# Shaping a nanobody against a DUF3299 protein

A phenylalanine sits in a loop of the target, a DUF3299 domain-containing protein from Planctomycetota, between a cysteine and a glycine. The binder is a nanobody whose three binding loops, CDR1 to CDR3, face this residue and the surrounding loops and strands.

Target sequence: MVESPVEAPVAEAPAETPPSRLSDQTFDDIKFDIEPDAPFDRSMLTDKVRELDGERIRIRGYILPTAQQRGIKRFVLVRDNQECCFGPGAALYDCILVTMQEGETAEFSVRPVAVEGEFAIDEFVGPDGTTLAIYRLTGEAVE

Starting nanobody: EVQLVESGGGVVQPGGSLRLSCVASRIGYPFPLVAWYRQTPGNQRDWLATIIVNHGTTYADSVKGRFTVSRDNAKNTVYLQMNSLRPEDTALYYCRDMIGLYWGQGTLVTVSS

Here is the predicted structure of the unmutated complex.
Amino acid sequence: MVESPVEAPVAEAPAETPPSRLSDQTFDDIKFDIEPDAPFDRSMLTDKVRELDGERIRIRGYILPTAQQRGIKRFVLVRDNQECCFGPGAALYDCILVTMQEGETAEFSVRPVAVEGEFAIDEFVGPDGTTLAIYRLTGEAVE
Amino acid sequence: EVQLVESGGGVVQPGGSLRLSCVASRIGYPFPLVAWYRQTPGNQRDWLATIIVNHGTTYADSVKGRFTVSRDNAKNTVYLQMNSLRPEDTALYYCRDMIGLYWGQGTLVTVSS
């Protein structure tokens, strides 16, 4: 070795606490057994889904069209761009209600996107009292 | 920015009919979850009906059988057909995108002899 490779890098600030690991998931990973018209009950969830509650994930899907094309703060991510996703029954696990974190927005795309953020089991109840969705994601990034 | 716009309000006599429209500017992209509400002065907005694309419709008890919500995907328009109107149906009527949580400006319906 000539002289030691100088590793006199600028002294770095101490690393912040590392963020939670981001795990890759699919809509197959968040399915559970439910009859087509059955109301949701948390006991129906698999252990895998329960373990994802509060965890950071990355999941691909389609943005369900809304009135807004840009600056989207809140949207539904769906497994298939041609399926109805709001409950009751099996439609409950094929969609995620995404709310972008403060300062972040999404843009509509006809192509699949990947959404990264904190996953949660949290019911979205419609005006008639019916549970329409059960999965939420706090979006940190899209694609 | 695309918003929902209500229209079709007006003055009608008791027992009459009126069709309200809720239009989004983006043609060919149905809004999957739209609800109709109405409001009288000093009161909260009351839910009337919801339409979920490819799933179905639900109605508040106060309007079941008299009001029908429907969609024309080619015009990207949601309708509220109001029949057998009564003076107590007088209100400002709103449609709402229940996913994005956007309201329109409302359209006024007056039922008066």

Every structure and every shift in binding here is a computed prediction, unconfirmed by measurement. Numbering runs sequentially along each chain rather than following an antibody scheme. Each round makes swaps in the baseline, the best nanobody so far.

## 1. I52→T

Q: In CDR2, the binder's I52 rests against that phenylalanine, target F86. What does the smaller, more polar I52→T do?

A: The modelled interaction gets much stronger, and this becomes the baseline. T52 keeps target F86 and adds G87. The pose shifts, bringing binder I27, P32 and N54 against target A67, F86 and C84, respectively. A shorter branched side chain may let the nanobody settle closer.

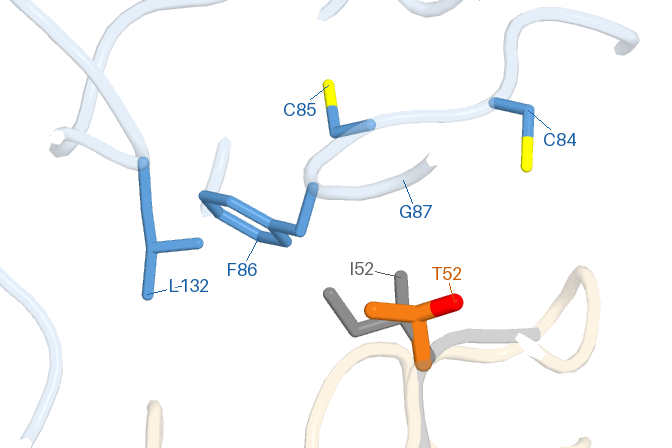
I52→T near target C84, F86 and G87, with the old side chain gray, the new one orange and target residues blue. Each close-up shows one of several predicted models, with close polar atoms joined by dashes; some don't hold up in repeat predictions, and the text doesn't count them.

## 2. T52→N

Q: Binder T52 now touches target F86 and G87. How does another small polar residue, T52→N, compare?

A: It ranks far lower and is dropped. N52 meets target C84 and hydrogen-bonds to the F86 backbone, but binder N54 loses its contact with C84 and its bond to the P88 backbone. Threonine's compact shape probably matters more than polarity alone.

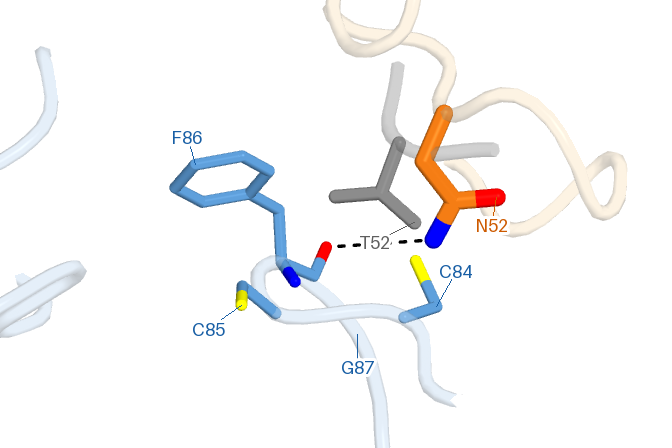
T52→N beside target C84, F86 and G87.

## 3. T58→W/D97→K

Q: Binder T58 in CDR2 touches target D128, while binder D97 in CDR3 hydrogen-bonds to the target's A67 backbone. What follows from T58→W/D97→K?

A: A large predicted loss, so the baseline stays. No reliable pose emerges. Tryptophan's bulk, the charge reversal or both could be responsible.

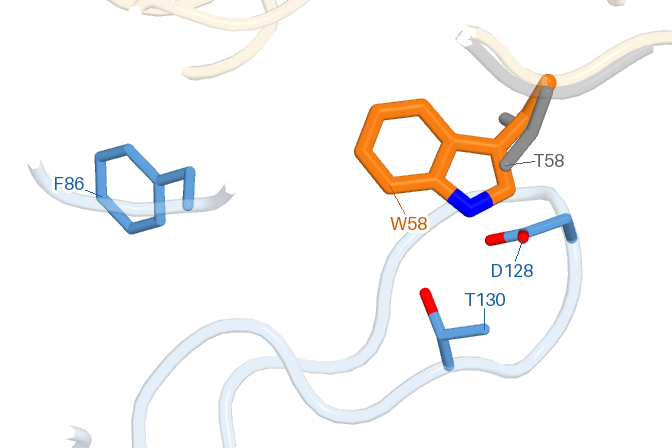
T58→W overlaid on the baseline pose, near target F86, D128 and T130.

## 4. G100→D

Q: Binder G100 in CDR3 only grazes target R74. What happens when G100→D puts an acid near this arginine?

A: The variant underperforms badly in silico and is discarded. D100 merely brushes target T66 and R74, forming no salt bridge. The pose shifts, and binder I27, F31 and T52 lose contacts. The loop may need glycine's flexibility or tiny size.

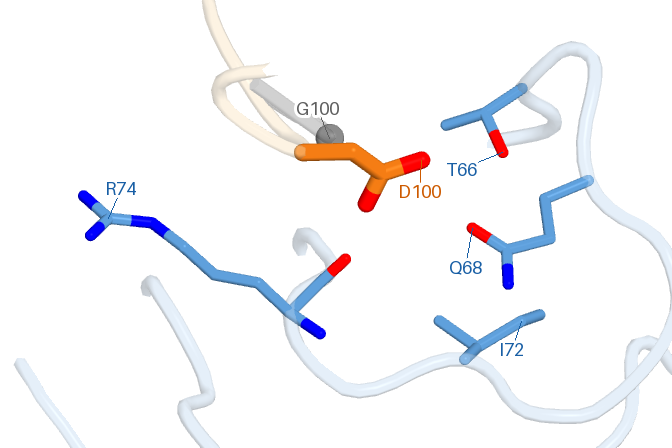
G100→D among target T66, Q68, I72 and R74.

## 5. F31→I

Q: In CDR1, binder F31 lies against target T66 and A67. How does exchanging the ring for a branched chain, F31→I, fare?

A: It ranks higher and becomes the baseline. I31 keeps both contacts, and binder Q3 gains a backbone-to-backbone hydrogen bond with target A67, although binder Y102 loses its bond to Q68. Less bulk plausibly lets this target loop nestle in.

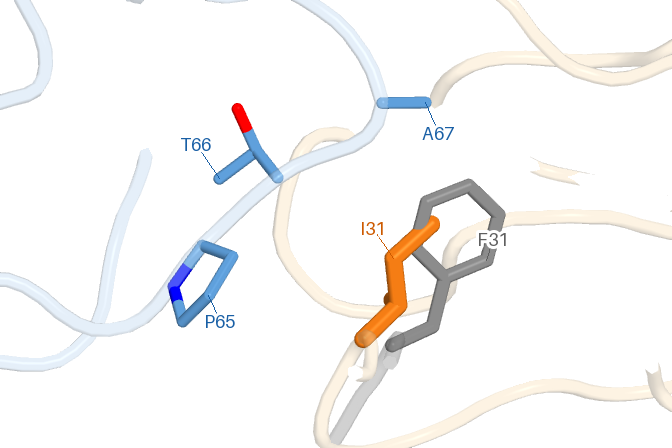
F31→I next to target P65, T66 and A67.

## 6. V53→Y/M98→I

Q: Binder V53 in CDR2 touches target C84. Binder M98 in CDR3 meets target P127 and bonds through its backbone to R74. What is the effect of V53→Y/M98→I?

A: The ranking is essentially unchanged, and the baseline stands. Y53 keeps target C84, while I98 retains methionine's contacts and adds F124. Binder T58 gains a hydrogen bond to target D128, but binder L33 loses F124 and L132. These changes may cancel out.

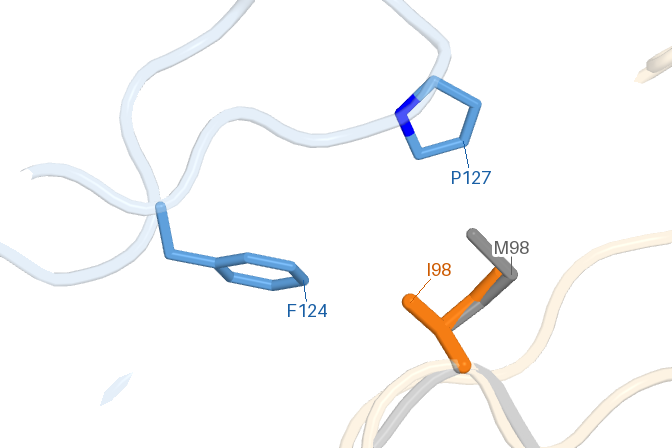
M98→I beside target F124 and P127.

## 7. Y102→R

Q: Binder Y102 in CDR3 leans on target A67 and Q68. What does a flexible positive side chain, Y102→R, bring?

A: The modelled interaction gets weaker, so tyrosine stays. R102 hydrogen-bonds to target Q68 but gives up the ring's packing. Binder V2 reaches target A67 as binder Q3 loses its bond there. A broad ring seems to suit this loop better.

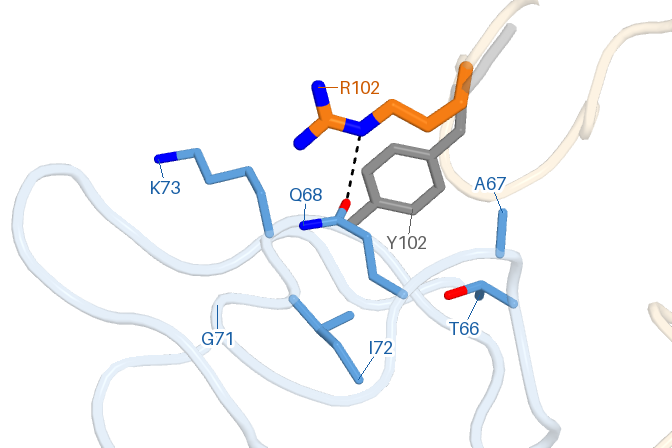
Y102→R near target A67, Q68 and K73.

## 8. I31→A/I99→T

Q: Binder I31 touches target T66 and A67. In CDR3, binder I99 contacts target F75, V76, F86, L97 and F124, and its backbone bonds to R74. What comes of shrinking both with I31→A/I99→T?

A: The predicted effect is strongly negative, and neither swap is kept. A31 has no lasting contact, and T99 retains only target V76 and F86. Lost hydrophobic packing is the likely cause, though the blame cannot be divided between the swaps.

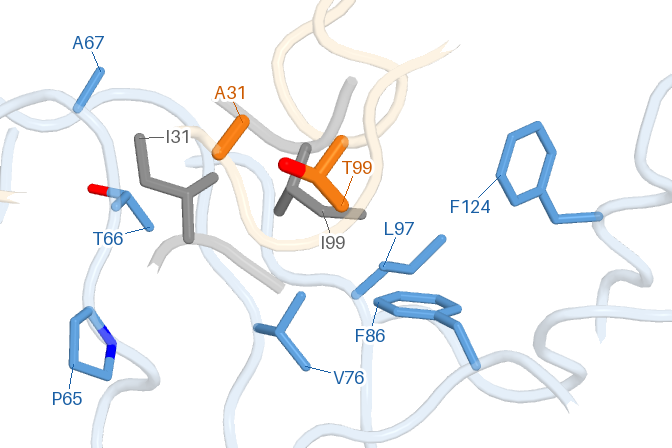
I31→A/I99→T with target T66, A67, V76, F86, L97 and F124.

## 9. T58→N

Q: Binder T58 sits against target D128. How does an amide, T58→N, do beside this acid?

A: It ranks lower and is set aside. N58 touches and hydrogen-bonds to target D128, and binder P32 gains P65. However, binder L33, V53 and N54 lose target L132, C84 and G87, respectively. The new bond apparently does not repay the lost packing.

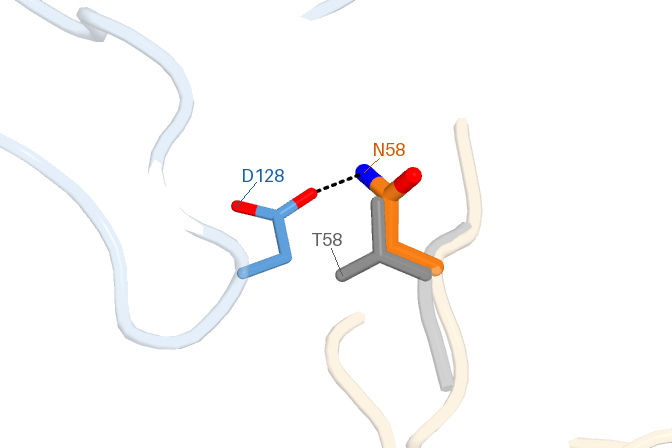
T58→N facing target D128.

## 10. D97→I

Q: Binder D97 touches target T66 and A67 and hydrogen-bonds to the A67 backbone. What if D97→I makes this position hydrophobic?

A: The predicted loss is large, and aspartate stays. The model finds no dependable pose. Isoleucine's side chain cannot hydrogen-bond, which suggests that the link to the target backbone helps position the nanobody.

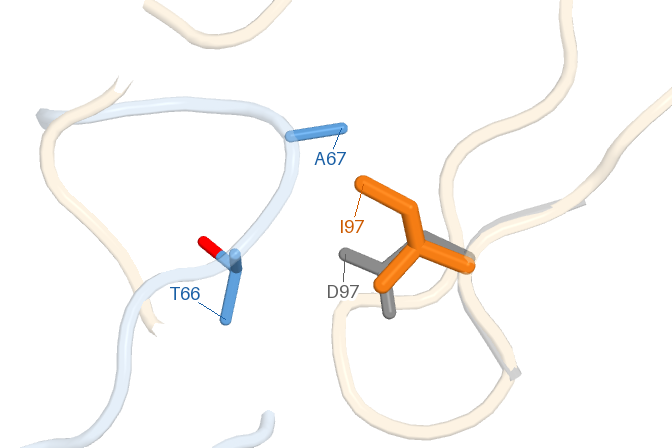
D97→I overlaid on the baseline pose, by target T66 and A67.

## 11. I31→W

Q: Binder I31 contacts target T66 and A67. How does the larger I31→W perform?

A: It underperforms in silico and is not kept. W31 holds only target A67. Binder Y102 regains its bond to target Q68, but binder M98 loses its backbone bond to R74. Together with the phenylalanine result, this suggests that aromatic rings are too bulky here.

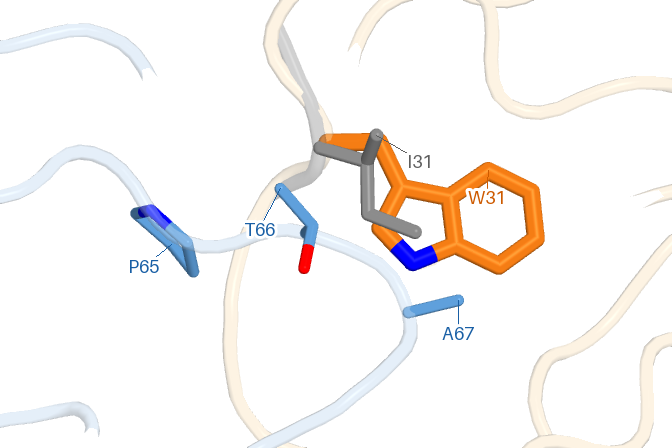
I31→W against target P65, T66 and A67.

## 12. L33→V

Q: Binder L33 in CDR1 reaches target F86, F124 and L132. What does the shorter L33→V do?

A: The predicted effect is negative, leaving the baseline in place. V33 reaches only target F86. Binder T58 gains a bond to target D128, but binder I99 loses L97 and F124, and binder M98 its bond to R74. Leucine's length probably helps hold this hydrophobic cluster together.

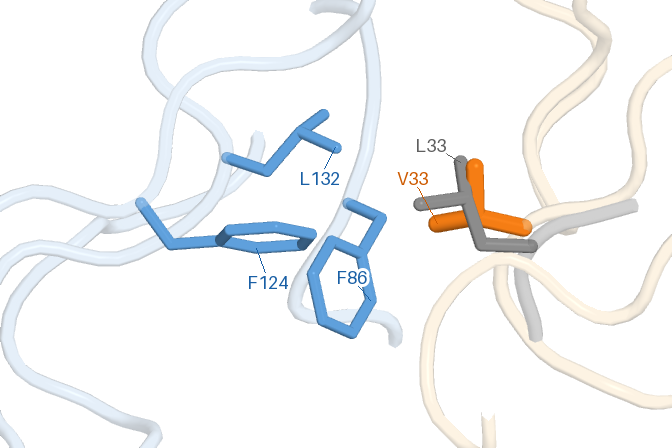
L33→V near target F86, F124 and L132.

## 13. G56→T/M98→I

Q: Binder G56 in CDR2 hardly meets target P88, while binder M98 touches target P127 and bonds through its backbone to R74. How does G56→T/M98→I turn out?

A: It is a predicted gain, and both swaps enter the baseline. T56 rests on target P88, I98 adds F124, and binder T58 hydrogen-bonds to D128. Binder L33 loses target F124, and binder T52 and N54 lose G87. The added packing plausibly outweighs these losses. M98→I also appears in the neutral round 6, but neither swap is tested alone, so the credit stays with the pair.

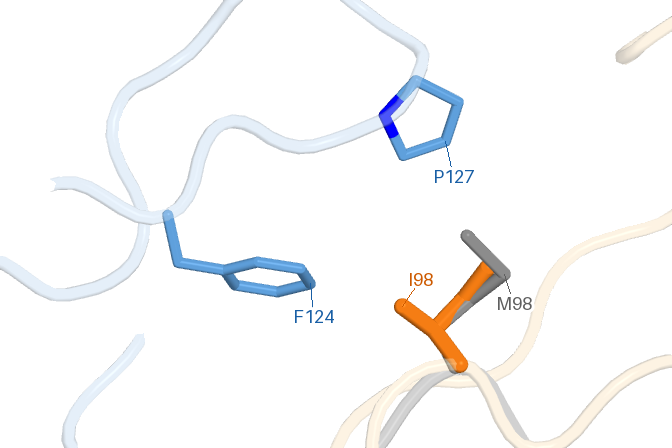
M98→I alongside target F124 and P127.

## 14. P30→K/P32→Y

Q: In CDR1, binder P30 skims target P65, and binder P32 touches target L64 and F86. What happens when P30→K/P32→Y replaces both prolines?

A: The modelled interaction gets much weaker, and both prolines stay. K30 makes only glancing contact. Y32 touches target L64 and P65 and bonds to the P65 backbone, but leaves F86. The pose shifts, and binder L4, I27 and Y29 lose earlier contacts. Proline's rigidity may help shape this loop.

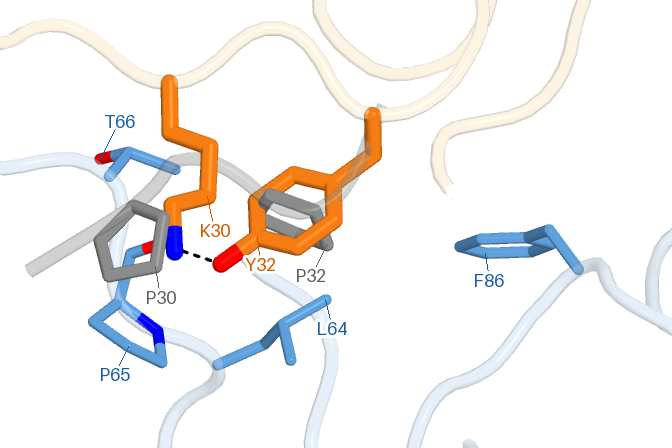
P30→K/P32→Y with target L64, P65, T66 and F86.

## 15. Y29→M

Q: Binder Y29 in CDR1 lies against target P65, F108 and V110. How does the flexible, nonpolar Y29→M compare?

A: It ranks about level, so the baseline keeps tyrosine. M29 holds target P65 and F108 but not V110, while binder P32 picks up P65. Methionine seems to cover enough of this hydrophobic patch to stand in for the ring.

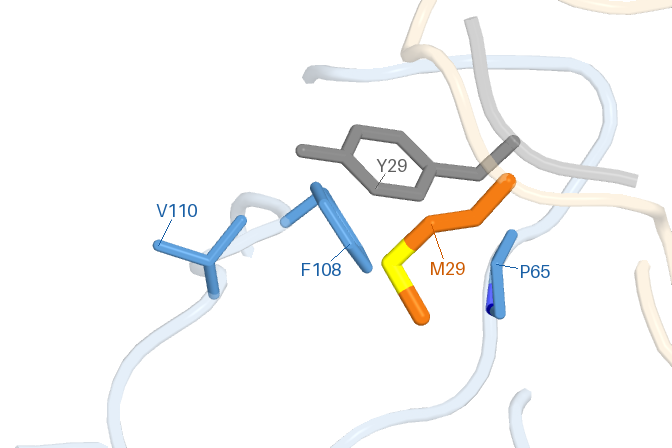
Y29→M near target P65, F108 and V110.

## 16. P32→Y/T58→R

Q: Binder P32 touches target L64 and F86, and binder T58 touches and hydrogen-bonds to target D128. What results from P32→Y/T58→R?

A: The pair ranks far lower and is dropped. Y32 keeps proline's contacts and adds a backbone bond with target P65. R58 forms a salt bridge with target D128 and a hydrogen bond to T130, while binder I99 loses L97. These contacts do not explain so large a drop. P32→Y, shared with round 14, is a suspect but is never tested alone.

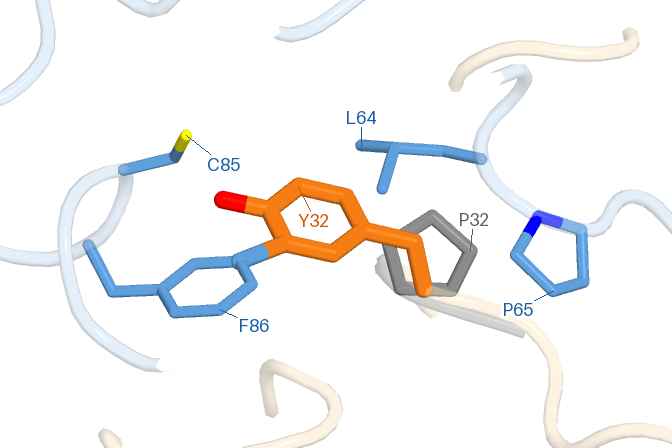
P32→Y among target L64, P65 and F86.

## 17. V53→P/D97→V

Q: Binder V53 now only brushes target C84, and binder D97 touches target A67 and bonds to its backbone. What does V53→P/D97→V do?

A: It underperforms severely in silico and is discarded. No trustworthy pose is found. Losing aspartate could be enough, as in round 10, although proline may also distort CDR2.

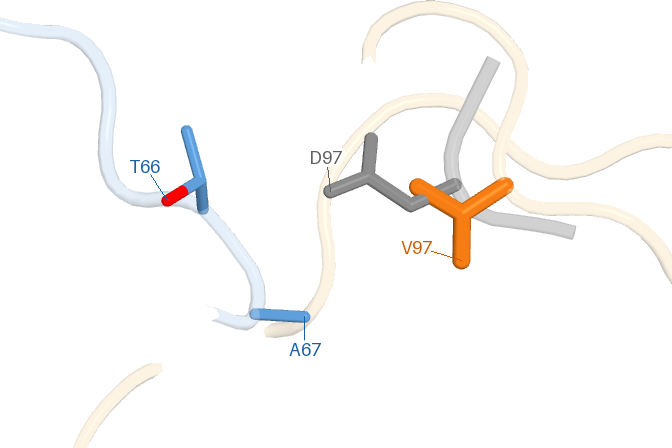
D97→V near target T66 and A67.

## 18. D97→N

Q: Binder D97 hydrogen-bonds to the target's A67 backbone. How does D97→N, similar in shape but uncharged, fare?

A: The predicted loss is large, and the baseline holds. N97 keeps no stable target contact, and binder L4, I27 and Y29 lose target A67, Q69 and V110, respectively. Charged aspartate is probably the better partner for the backbone NH, which fits every replacement tried here.

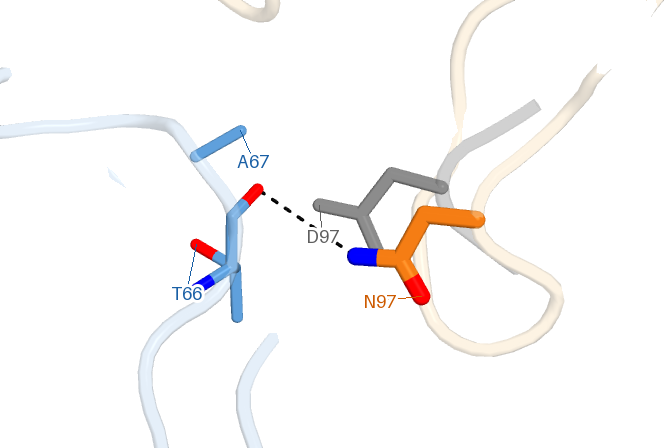
D97→N beside target T66 and A67.

## What this target wants

The best design comes from round 13 and carries F31→I/I52→T/G56→T/M98→I. It ranks far higher than the start, with a confidently predicted interface.

Best nanobody: EVQLVESGGGVVQPGGSLRLSCVASRIGYPIPLVAWYRQTPGNQRDWLATITVNHTTTYADSVKGRFTVSRDNAKNTVYLQMNSLRPEDTALYYCRDIIGLYWGQGTLVTVSS

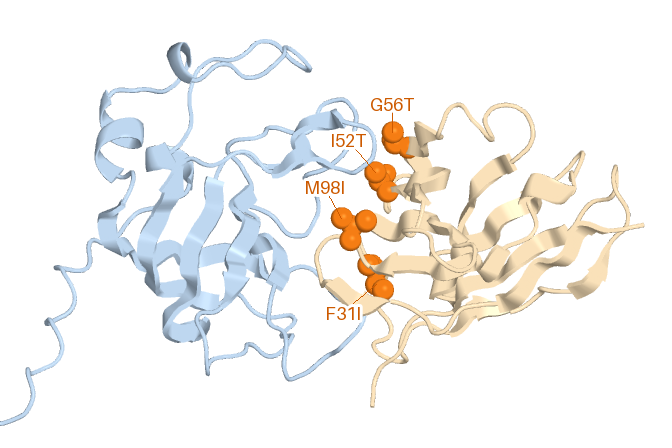
The whole final complex, with the target pale blue, the binder pale orange and side chains that differ from the start as orange spheres.

The predictions favor hydrophobic packing around target F86, supplied by binder P32, L33 and I99. Position 33 prefers leucine to the shorter valine, and I99 extends to target F75, V76 and L97. Binder I98 covers target F124 and P127, and the backbones of I98 and I99 bond to R74.

Along the target loop from P65 to Q68, the models favor aspartate at binder position 97, a medium branched chain at 31 and tyrosine over arginine at 102. Position 29 accepts tyrosine or methionine. In CDR2 they favor compact threonines: at 52 against target F86, at 58 against D128, and at 56 against P88, the last supported only together with I98.

The predictions argue against replacing binder D97, putting an acid at 100, placing a ring at 31 or thinning the hydrophobic cluster. More tentatively, they discourage disturbing the CDR1 prolines. They also show that a new hydrogen bond or salt bridge is no assurance of a predicted gain, especially when packing is lost elsewhere.